Q: What chemical problem does this site pose? The target is a type II toxin–antitoxin system toxin of the RelE/ParE family, from Lactococcus. The surface in question joins helix, strand and loop, and it mixes leucine, isoleucine and valine with acidic and basic side chains. A binder has to cover the greasy part without stranding the charges.
The target chain reads: MAHEFKLVFSEESKRYLKKIYDYIVLNFFSEISARRKVDLLLLGSEVLEKIPELGFDVFQKTGKKFLGMENIRILVIEKYLAVYQIDFEENTINIFRFLNIKTNYLRYLR
The binder is a nanobody, and its starting sequence is: DVQLQESGGGLVQAGGSLRLSCAASGSNIRFKIMGWWRQAPGKEREFVARITRSGSTYLADSVKGRFTISIDSAENTLALQMNRLKPEDTAVYYCFAFSPVLYWGQGTQVTVSS

Computed backbone of the complex, before any changes:
Amino acid sequence: MAHEFKLVFSEESKRYLKKIYDYIVLNFFSEISARRKVDLLLLGSEVLEKIPELGFDVFQKTGKKFLGMENIRILVIEKYLAVYQIDFEENTINIFRFLNIKTNYLRYLR
Amino acid sequence: DVQLQESGGGLVQAGGSLRLSCAASGSNIRFKIMGWWRQAPGKEREFVARITRSGSTYLADSVKGRFTISIDSAENTLALQMNRLKPEDTAVYYCFAFSPVLYWGQGTQVTVSS
Repeated sequence: MAHEFKLVFSEESKRYLKKIYDYIVLNFFSEISARRKVDLLLLGSEVLEKIPELGFDVFQKTGKKFLGMENIRILVIEKYLAVYQIDFEENTINIFRFLNIKTNYLRYLR
Repeated sequence: DVQLQESGGGLVQAGGSLRLSCAASGSNIRFKIMGWWRQAPGKEREFVARITRSGSTYLADSVKGRFTISIDSAENTLALQMNRLKPEDTAVYYCFAFSPVLYWGQGTQVTVSS
């Protein structure tokens, strides 16, 4: 039964995927490369449907909360972070946002 | 930079066998979990198998009894032995590895002709 989690993407996470896509098209003139990058993030996130706890628990690892919450996990997918939460009542993996590994996630820790 | 390199793909007749390999370059990382996903044309991506460093394996129902996943610890190389191949096994096979960063390979084509 633990294998029946499904992904749910927030509007912010969907917007970020489009932002990555558009950035690559505009700066590198390649829809193929843009699609490949978006697919990398989607495929990496889909691993969580089978292994929900693969990402690290932010509070457990850092002693700090992500946006004031204790139940946030982060999966590192190459140079990106998938910020997510496991909903055991709905059997969903809620992807709240993606971040670039070199930017700003520390600003969310308090 | 870690890159995963798949090898061993190709064309094979139904009932035949192939052995896929996946090796990491650019690092001596000891991965905690390694595995395979596949995608056939026009179909959703499908989990195939994974193995942990401790040797625990899990295979999709569609490949149980036909595929075997293993790690050669001396080479830090993931292998997928695929026996009794069927046309529906035709897909691009992607290696993945986790430690604690998730990496994906480029994919290798497996084509099973009837």

A: That is the problem: nonpolar side chains want nonpolar partners, while the charges around them want water or an opposite charge. Everything said here about structure and binding is a computer prediction, and none of it has been tested at the bench. Residues are counted straight along each chain, not by an antibody numbering scheme. The starting nanobody has no reliably modelled placement on the target, so its contacts can't be read.

Q: The first mutant joins I33N in CDR1 with L102V in CDR3. One replacement swaps a greasy side chain for a polar one, and the other shortens a greasy one. How does it fare?

A: It ranks worse than the start, which remains the best design so far. Neither version is placed reliably, so no contact explains the result, and the two replacements can't be told apart.

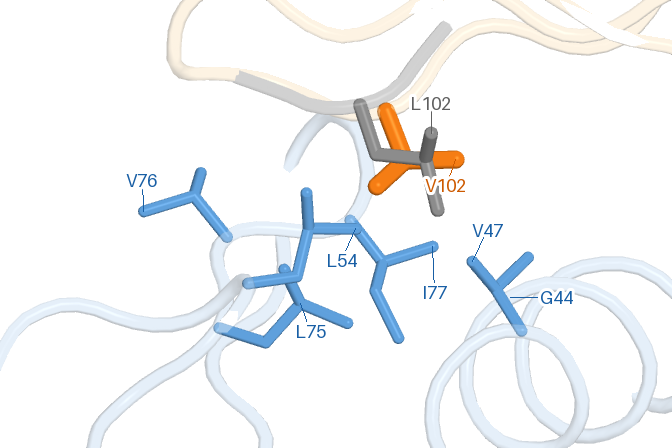
The L102V replacement, with the old side chain in gray, the new one in orange and the target's G44, V47, L54, L75, V76 and I77 in blue. Here and below, any dashes link polar atoms that lie close in one sampled model; the text follows the consensus of the predictions, so the two can differ.

Q: Next, from the same start, come F96W and P100D, both in CDR3. One enlarges an aromatic ring, and the other puts an acid where a proline was. What happens?

A: The pair is favored by the calculation and becomes the best design so far. A placement now emerges in which W96 sits against the target's V47 and I51, while D100 only grazes V76. A broad aromatic ring plausibly suits that nonpolar pair, but the replacements arrive together, so neither earns the credit alone.

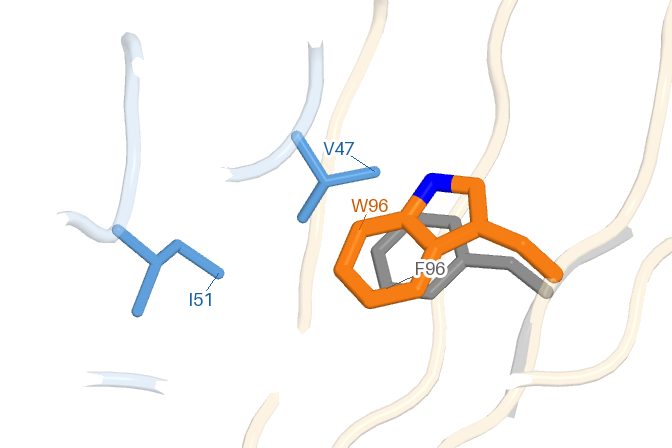
The F96W replacement, shown with the target's V47 and I51.

Q: With W96 and D100 in place, L102M trades a branched side chain for a longer, more flexible one. Does the calculation prefer it?

A: No, L102M is disfavored, and L102 stays. In the best design so far, L102 rests on the target's G44, V47 and I77, and its backbone hydrogen-bonds with the backbone of V76 and E78. The mutant has no dependable placement. Methionine is also nonpolar, so polarity doesn't explain the loss, and the contacts offer no further reason.

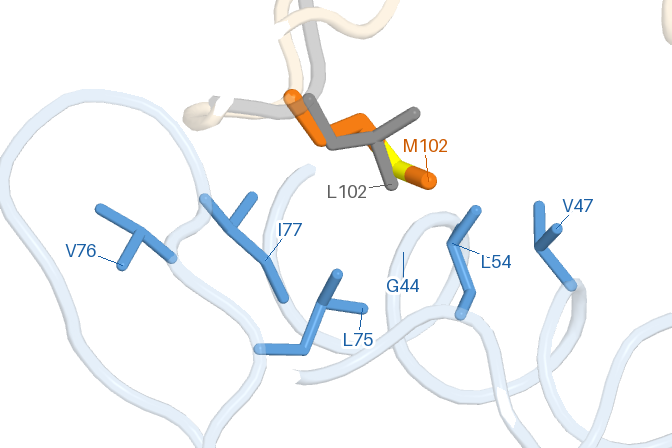
The L102M replacement, shown with the target's G44, V47, L54, L75, V76 and I77.

Q: Another mutant changes two CDR3 neighbors, L102H and Y103D. Y103 lies against the target's E78. What does the calculation say?

A: It ranks the mutant worse, so L102 and Y103 are kept. Contacts at both positions are lost along with a reliable placement. Histidine is more polar than the leucine it replaces among nonpolar neighbors, and D103 brings a negative charge toward the acidic E78. Either could plausibly hurt, but the pair doesn't show which does.

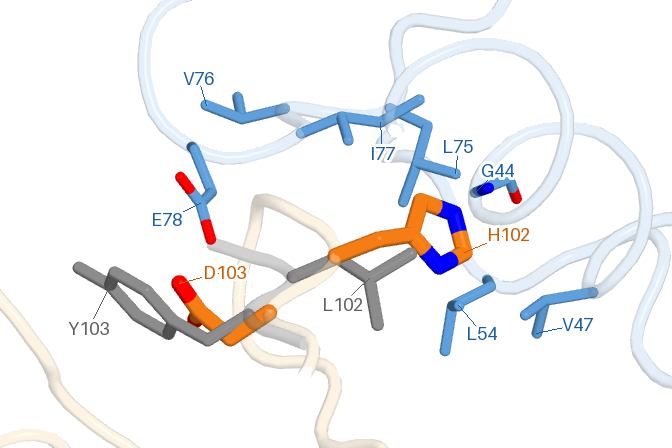
The L102H and Y103D replacements, laid onto the earlier design's pose, with the target's G44, V47, L54, L75, V76, I77 and E78.

Q: Y58 is in CDR2 and has no lasting contact with the target. What if Y58K replaces its ring with a positive charge?

A: The ranking hardly moves, and Y58 is retained. K58 finds no lasting partner either. Elsewhere, the binder's W37 gains a contact with the target's K50, but that brings no clear predicted benefit.

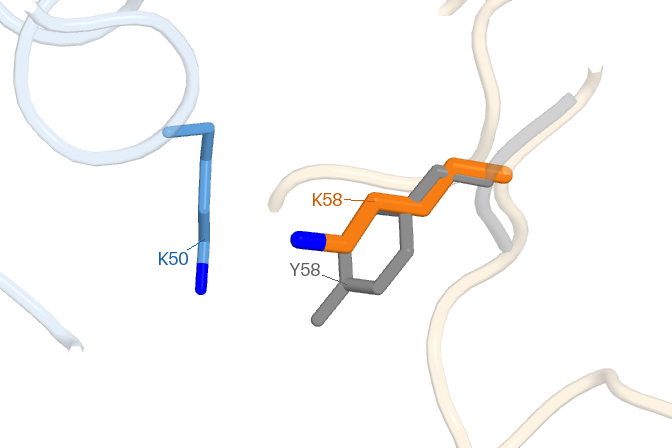
The Y58K replacement, shown with the target's K50.

Q: Also in CDR2, R50 touches the target's I51. R50H gives a smaller side chain with less positive charge. Is that better or worse?

A: R50H ranks better and is carried forward. H50 still touches I51, so the listed contact is the same before and after. One cautious inference is that a less charged side chain sits more easily beside a nonpolar isoleucine.

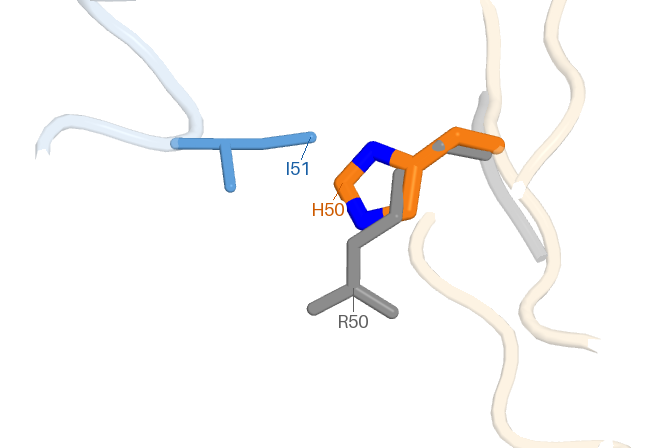
The R50H replacement, shown with the target's I51.

Q: I33, in CDR1, also leans on the target's I51. I33M keeps the position nonpolar but makes it more flexible. How does the mutant rank?

A: Worse, so I33 stays. M33 keeps the contact with I51, which means the contacts don't account for the drop.

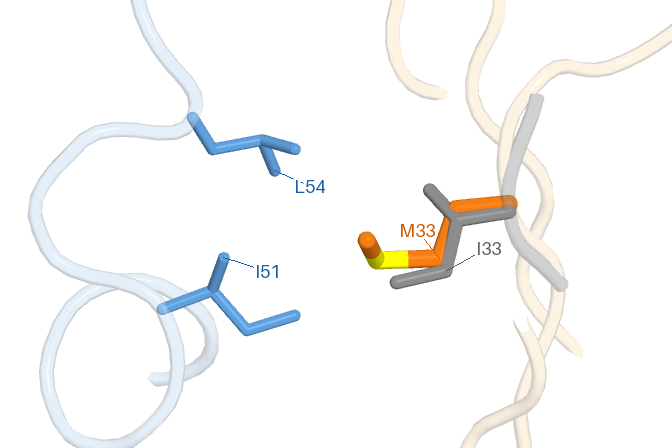
The I33M replacement, shown with the target's I51 and L54.

Q: Back in CDR3, L102G removes the side chain altogether. With H50 now present, L102 touches the target's G44 and I77 and keeps its backbone hydrogen bonds with V76 and E78. What follows?

A: The calculation strongly disfavors L102G, and L102 is kept. The modelled placement is no longer reliable, and the earlier contacts go with it. Glycine has no side chain to offer the nonpolar surface, which probably contributes.

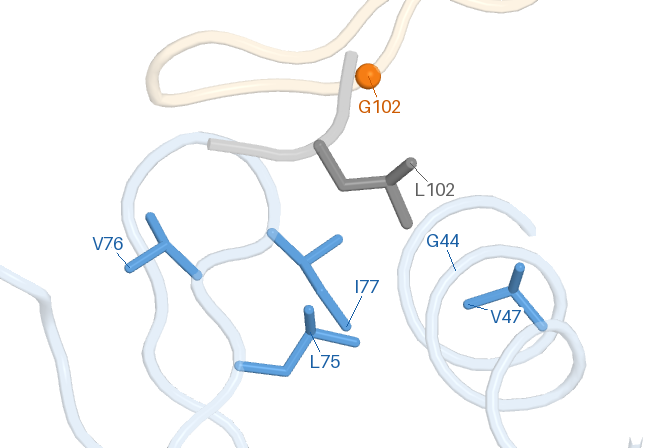
The L102G replacement, shown with the target's G44, V47, L75, V76 and I77.

Q: L102M can also be tried in this background, where H50 has replaced R50. What does the prediction give here?

A: Here L102M is favored, and M102 joins the best design so far. It touches the target's G44, V47, L75 and I77, two more residues than L102 reached, and it keeps the backbone hydrogen bonds with V76 and E78. A long, flexible nonpolar side chain plausibly suits this patch. Yet the same replacement ranks worse beside R50, so its value seems to depend on the background, or the prediction is unsteady.

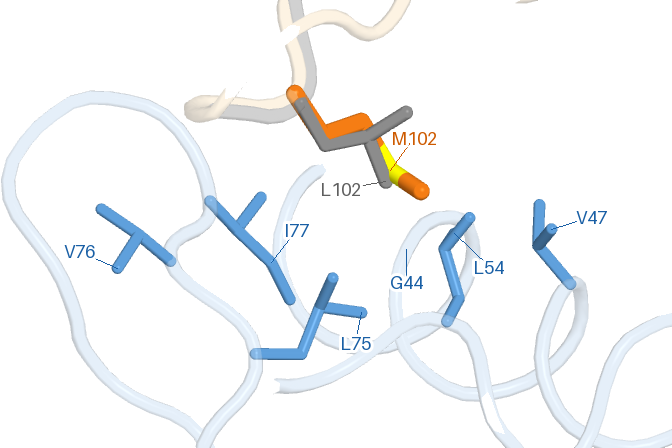
The L102M replacement in the design carrying H50, shown with the target's G44, V47, L54, L75, V76 and I77.

Q: Its CDR3 neighbor V101 lies against the target's V76 and E78. V101A trims it to a single methyl group. Does the design tolerate that?

A: V101A ranks far worse, and V101 stays. A101 still reaches V76 but loses E78. Farther off, the binder's W37 lets go of the target's E46 and V47, and Y94 lets go of L43. The smaller side chain probably fills this spot less well.

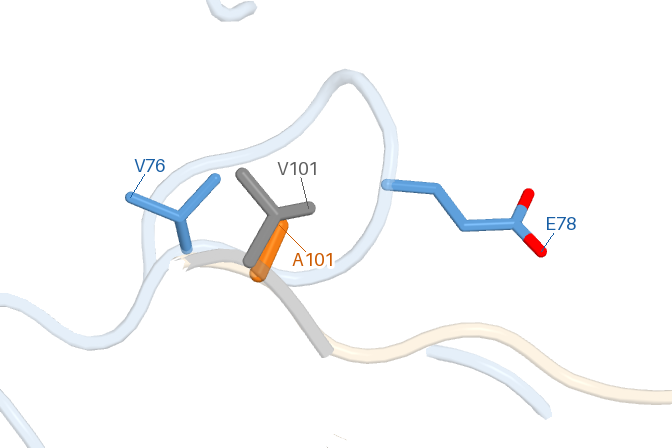
The V101A replacement, shown with the target's V76 and E78.

Q: Then what of the opposite change, V101L, which adds bulk while staying nonpolar?

A: It too falls far down the ranking, leaving V101 in place. The mutant has no trustworthy placement, so V101's contacts with V76 and E78 can't be recovered. Since both a smaller and a larger nonpolar side chain do badly, size seems to matter here as well as greasiness.

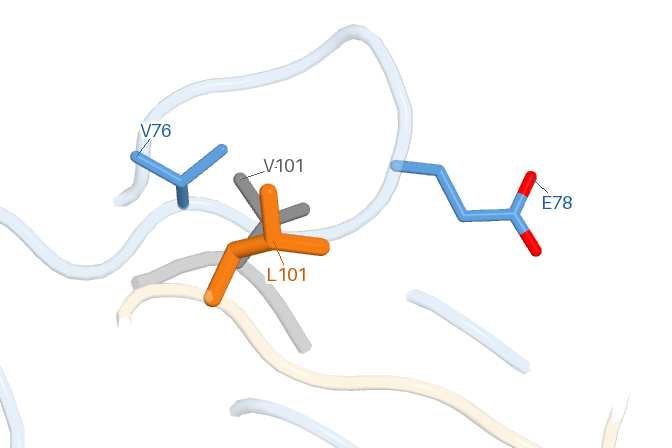
The V101L replacement, shown with the target's V76 and E78.

Q: A double mutant puts tryptophan at two places: Y58W in CDR2 and D100W in CDR3. Y58 has no lasting contact, and D100 has only a faint one with the target's V76. Does the added aromatic surface help?

A: This pair is heavily disfavored, so Y58 and D100 remain. Neither tryptophan has a reliably modelled position. The contacts don't say why, and the blame can't be divided between the two.

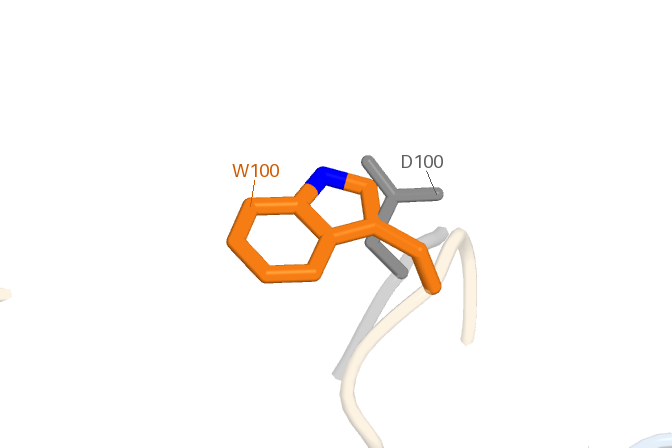
The D100W replacement, with no target residue close enough to be drawn.

Q: Y58D puts a negative charge at that CDR2 position, this time alone. What is the verdict?

A: Y58D ranks better, and D58 is carried forward. The contacts don't explain it: D58 has no lasting partner on the target, and the binder's Y94 even loses its contact with L43.

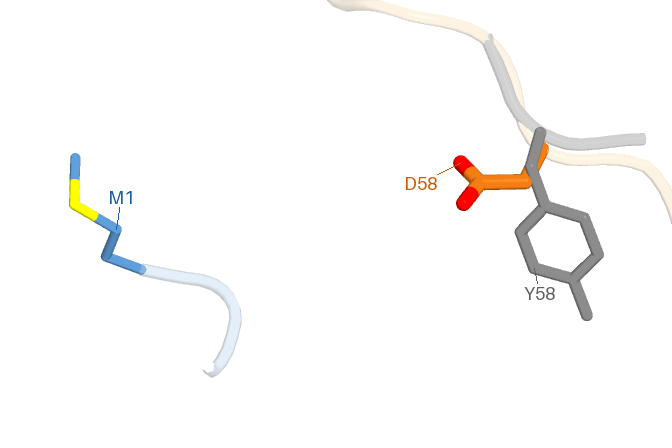
The Y58D replacement, shown with the target's M1.

Q: N28T, in CDR1, swaps one small polar side chain for another. N28 has no lasting contact with the target. Does the ranking respond?

A: Scarcely at all; the mutant ranks level with the best design so far, and N28 is kept. T28 has no lasting contact either, which fits a position that has little direct part in the interface.

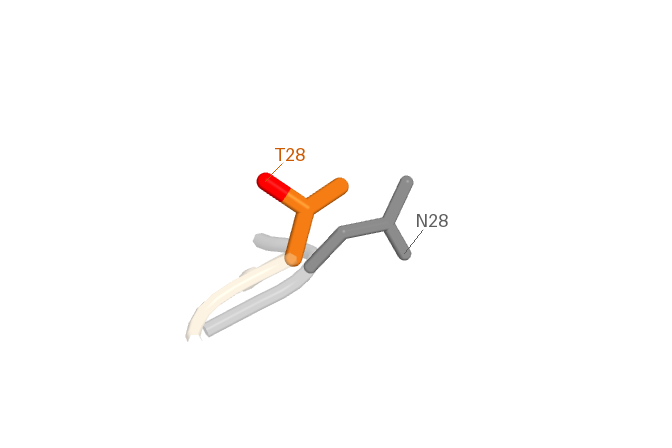
The N28T replacement, with no target residue close enough to be drawn.

Q: Two CDR3 aromatics change together in W96I and F98D. W96 covers the target's V47 and I51, while F98 sits against L54 and L75. How does that turn out?

A: The calculation ranks the mutant far worse, and both aromatics stay. No reliable placement survives. Isoleucine offers less surface than tryptophan, and aspartate sets a charge against two leucines, so either change could do harm. The pair doesn't show how much each one does.

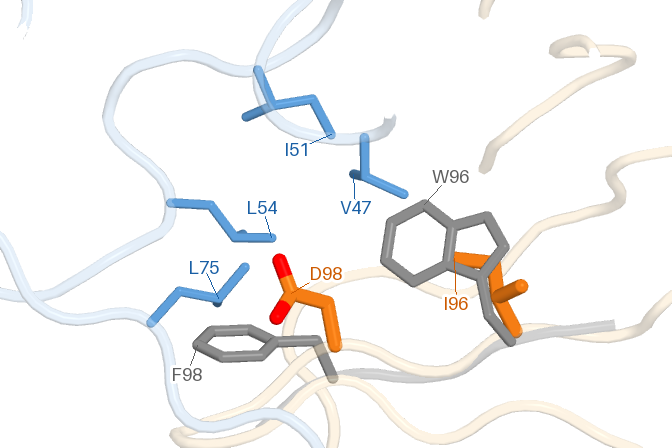
The F98D and W96I replacements, laid onto the earlier design's pose, with the target's V47, I51, L54 and L75.

Q: V101F places an aromatic ring at V101, still beside the target's V76 and E78. Is there room for it?

A: Apparently not, since V101F is strongly disfavored and V101 is retained. F101 keeps V76, loses E78 and picks up the target's I101, while the binder's I33 gains I51. Those new contacts don't rescue the ranking, and the ring's bulk is a likely cause.

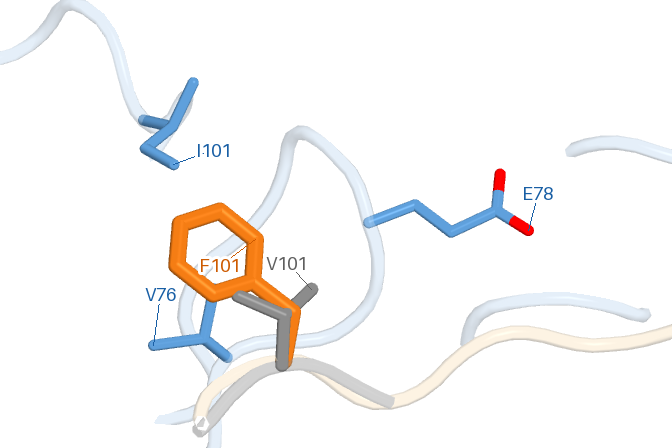
The V101F replacement, shown with the target's V76, E78 and I101.

Q: V101L can be asked again now that D58 is present. Does the new background change the answer?

A: It still ranks far worse, and V101 stays. This time there is a placement to read. L101 touches V76 but not E78, M102 loses I77 and its backbone hydrogen bond with E78, and W104 loses its own backbone hydrogen bond to E78. I33 gains I51, and R45 gains a salt bridge with the target's D39, without making up the difference. The extra bulk probably disturbs the neighboring contacts.

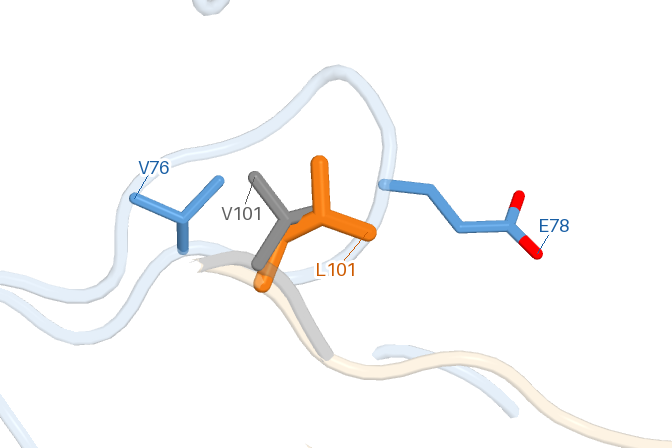
The V101L replacement in the design carrying D58, shown with the target's V76 and E78.

Q: What if V101L is paired with F98L, which replaces the ring against the target's L54 and L75 with a smaller nonpolar side chain?

A: The pair lands far below the best design so far, which is unchanged. Neither leucine is placed reliably. V101L alone already ranks far worse, so the part played by F98L remains unknown.

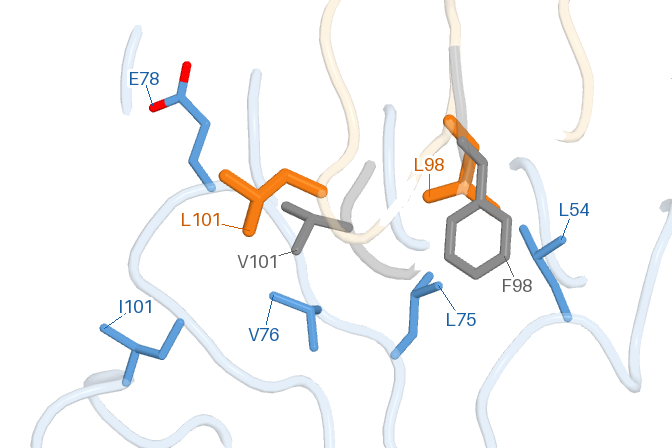
The F98L and V101L replacements, shown with the target's L54, L75, V76, E78 and I101.

Q: And F98A with M102I, which shrinks one CDR3 side chain and makes the other branched and stiffer?

A: That mutant is strongly disfavored, so F98 and M102 stay. The whole binder shifts in the model. A98 keeps L54 but loses L75, and I102 loses I77 and the backbone hydrogen bond with E78. W37 loses E46 and V47, and R45 loses E46. New contacts from K32 to L54, I33 to I51 and H50 to the target's K50 don't compensate. Less nonpolar surface at position 98 may contribute, but the two changes aren't separated.

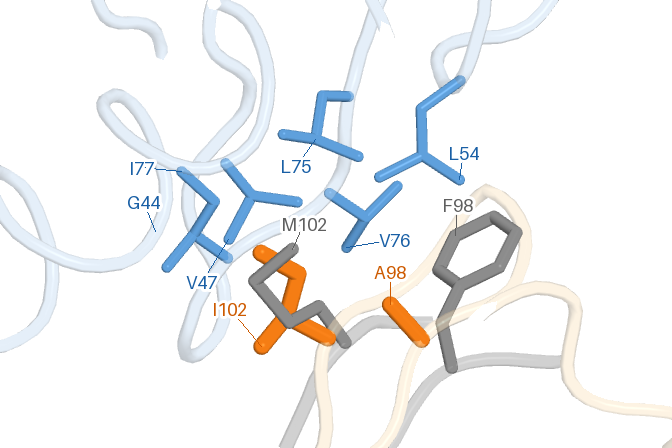
The M102I and F98A replacements, shown with the target's G44, V47, L54, L75, V76 and I77.

Q: Which design stands at the end, and how does it compare with the start?

A: The best overall carries R50H, Y58D, F96W, P100D and L102M. It ranks far better than the start, and its predicted interface is confident.
The final binder sequence is: DVQLQESGGGLVQAGGSLRLSCAASGSNIRFKIMGWWRQAPGKEREFVAHITRSGSTDLADSVKGRFTISIDSAENTLALQMNRLKPEDTAVYYCWAFSDVMYWGQGTQVTVSS

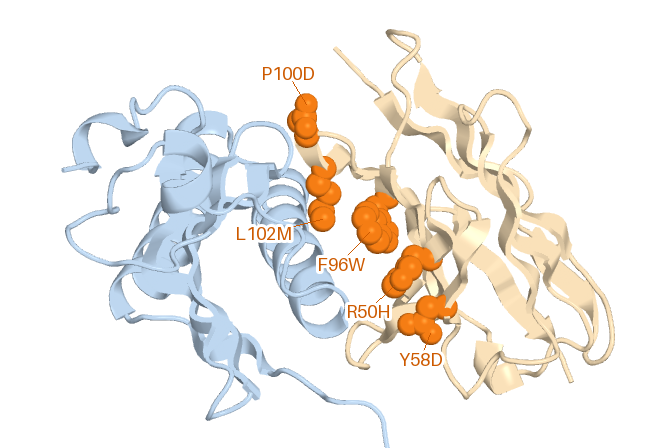
The whole final complex, with the target in pale blue, the binder in pale orange and the side chains that differ from the start as orange spheres.

Q: So what does this target want from a binder?

A: The predictions favor a nonpolar CDR3 held against the helix and strand. Position 101 gives the clearest lesson: valine fits beside the target's V76 and E78, while alanine, leucine and phenylalanine all rank far worse. Position 102 wants a nonpolar side chain with some length. Methionine is best in the final background, though not beside R50, and glycine is strongly disfavored. Histidine, valine and isoleucine also fail there, but only alongside other changes.

Aromatics at 96 and 98 cover V47, I51, L54 and L75. Keeping W96 and F98 is the safer course, although no single replacement isolates either one. In the framework, W37 and W104 add nonpolar contacts, F47 touches the target's K50, and R45 forms a salt bridge with E46. These four are never varied, so their importance is inferred from contacts alone.

At the edge, histidine is favored over arginine at 50, and isoleucine over methionine at 33. Aspartate is favored at 58 for reasons the contacts don't show, while position 28 seems indifferent to threonine. What to avoid is resizing V101, stripping the side chain from 102, and, more tentatively, putting charge or polarity into the greasy center of CDR3.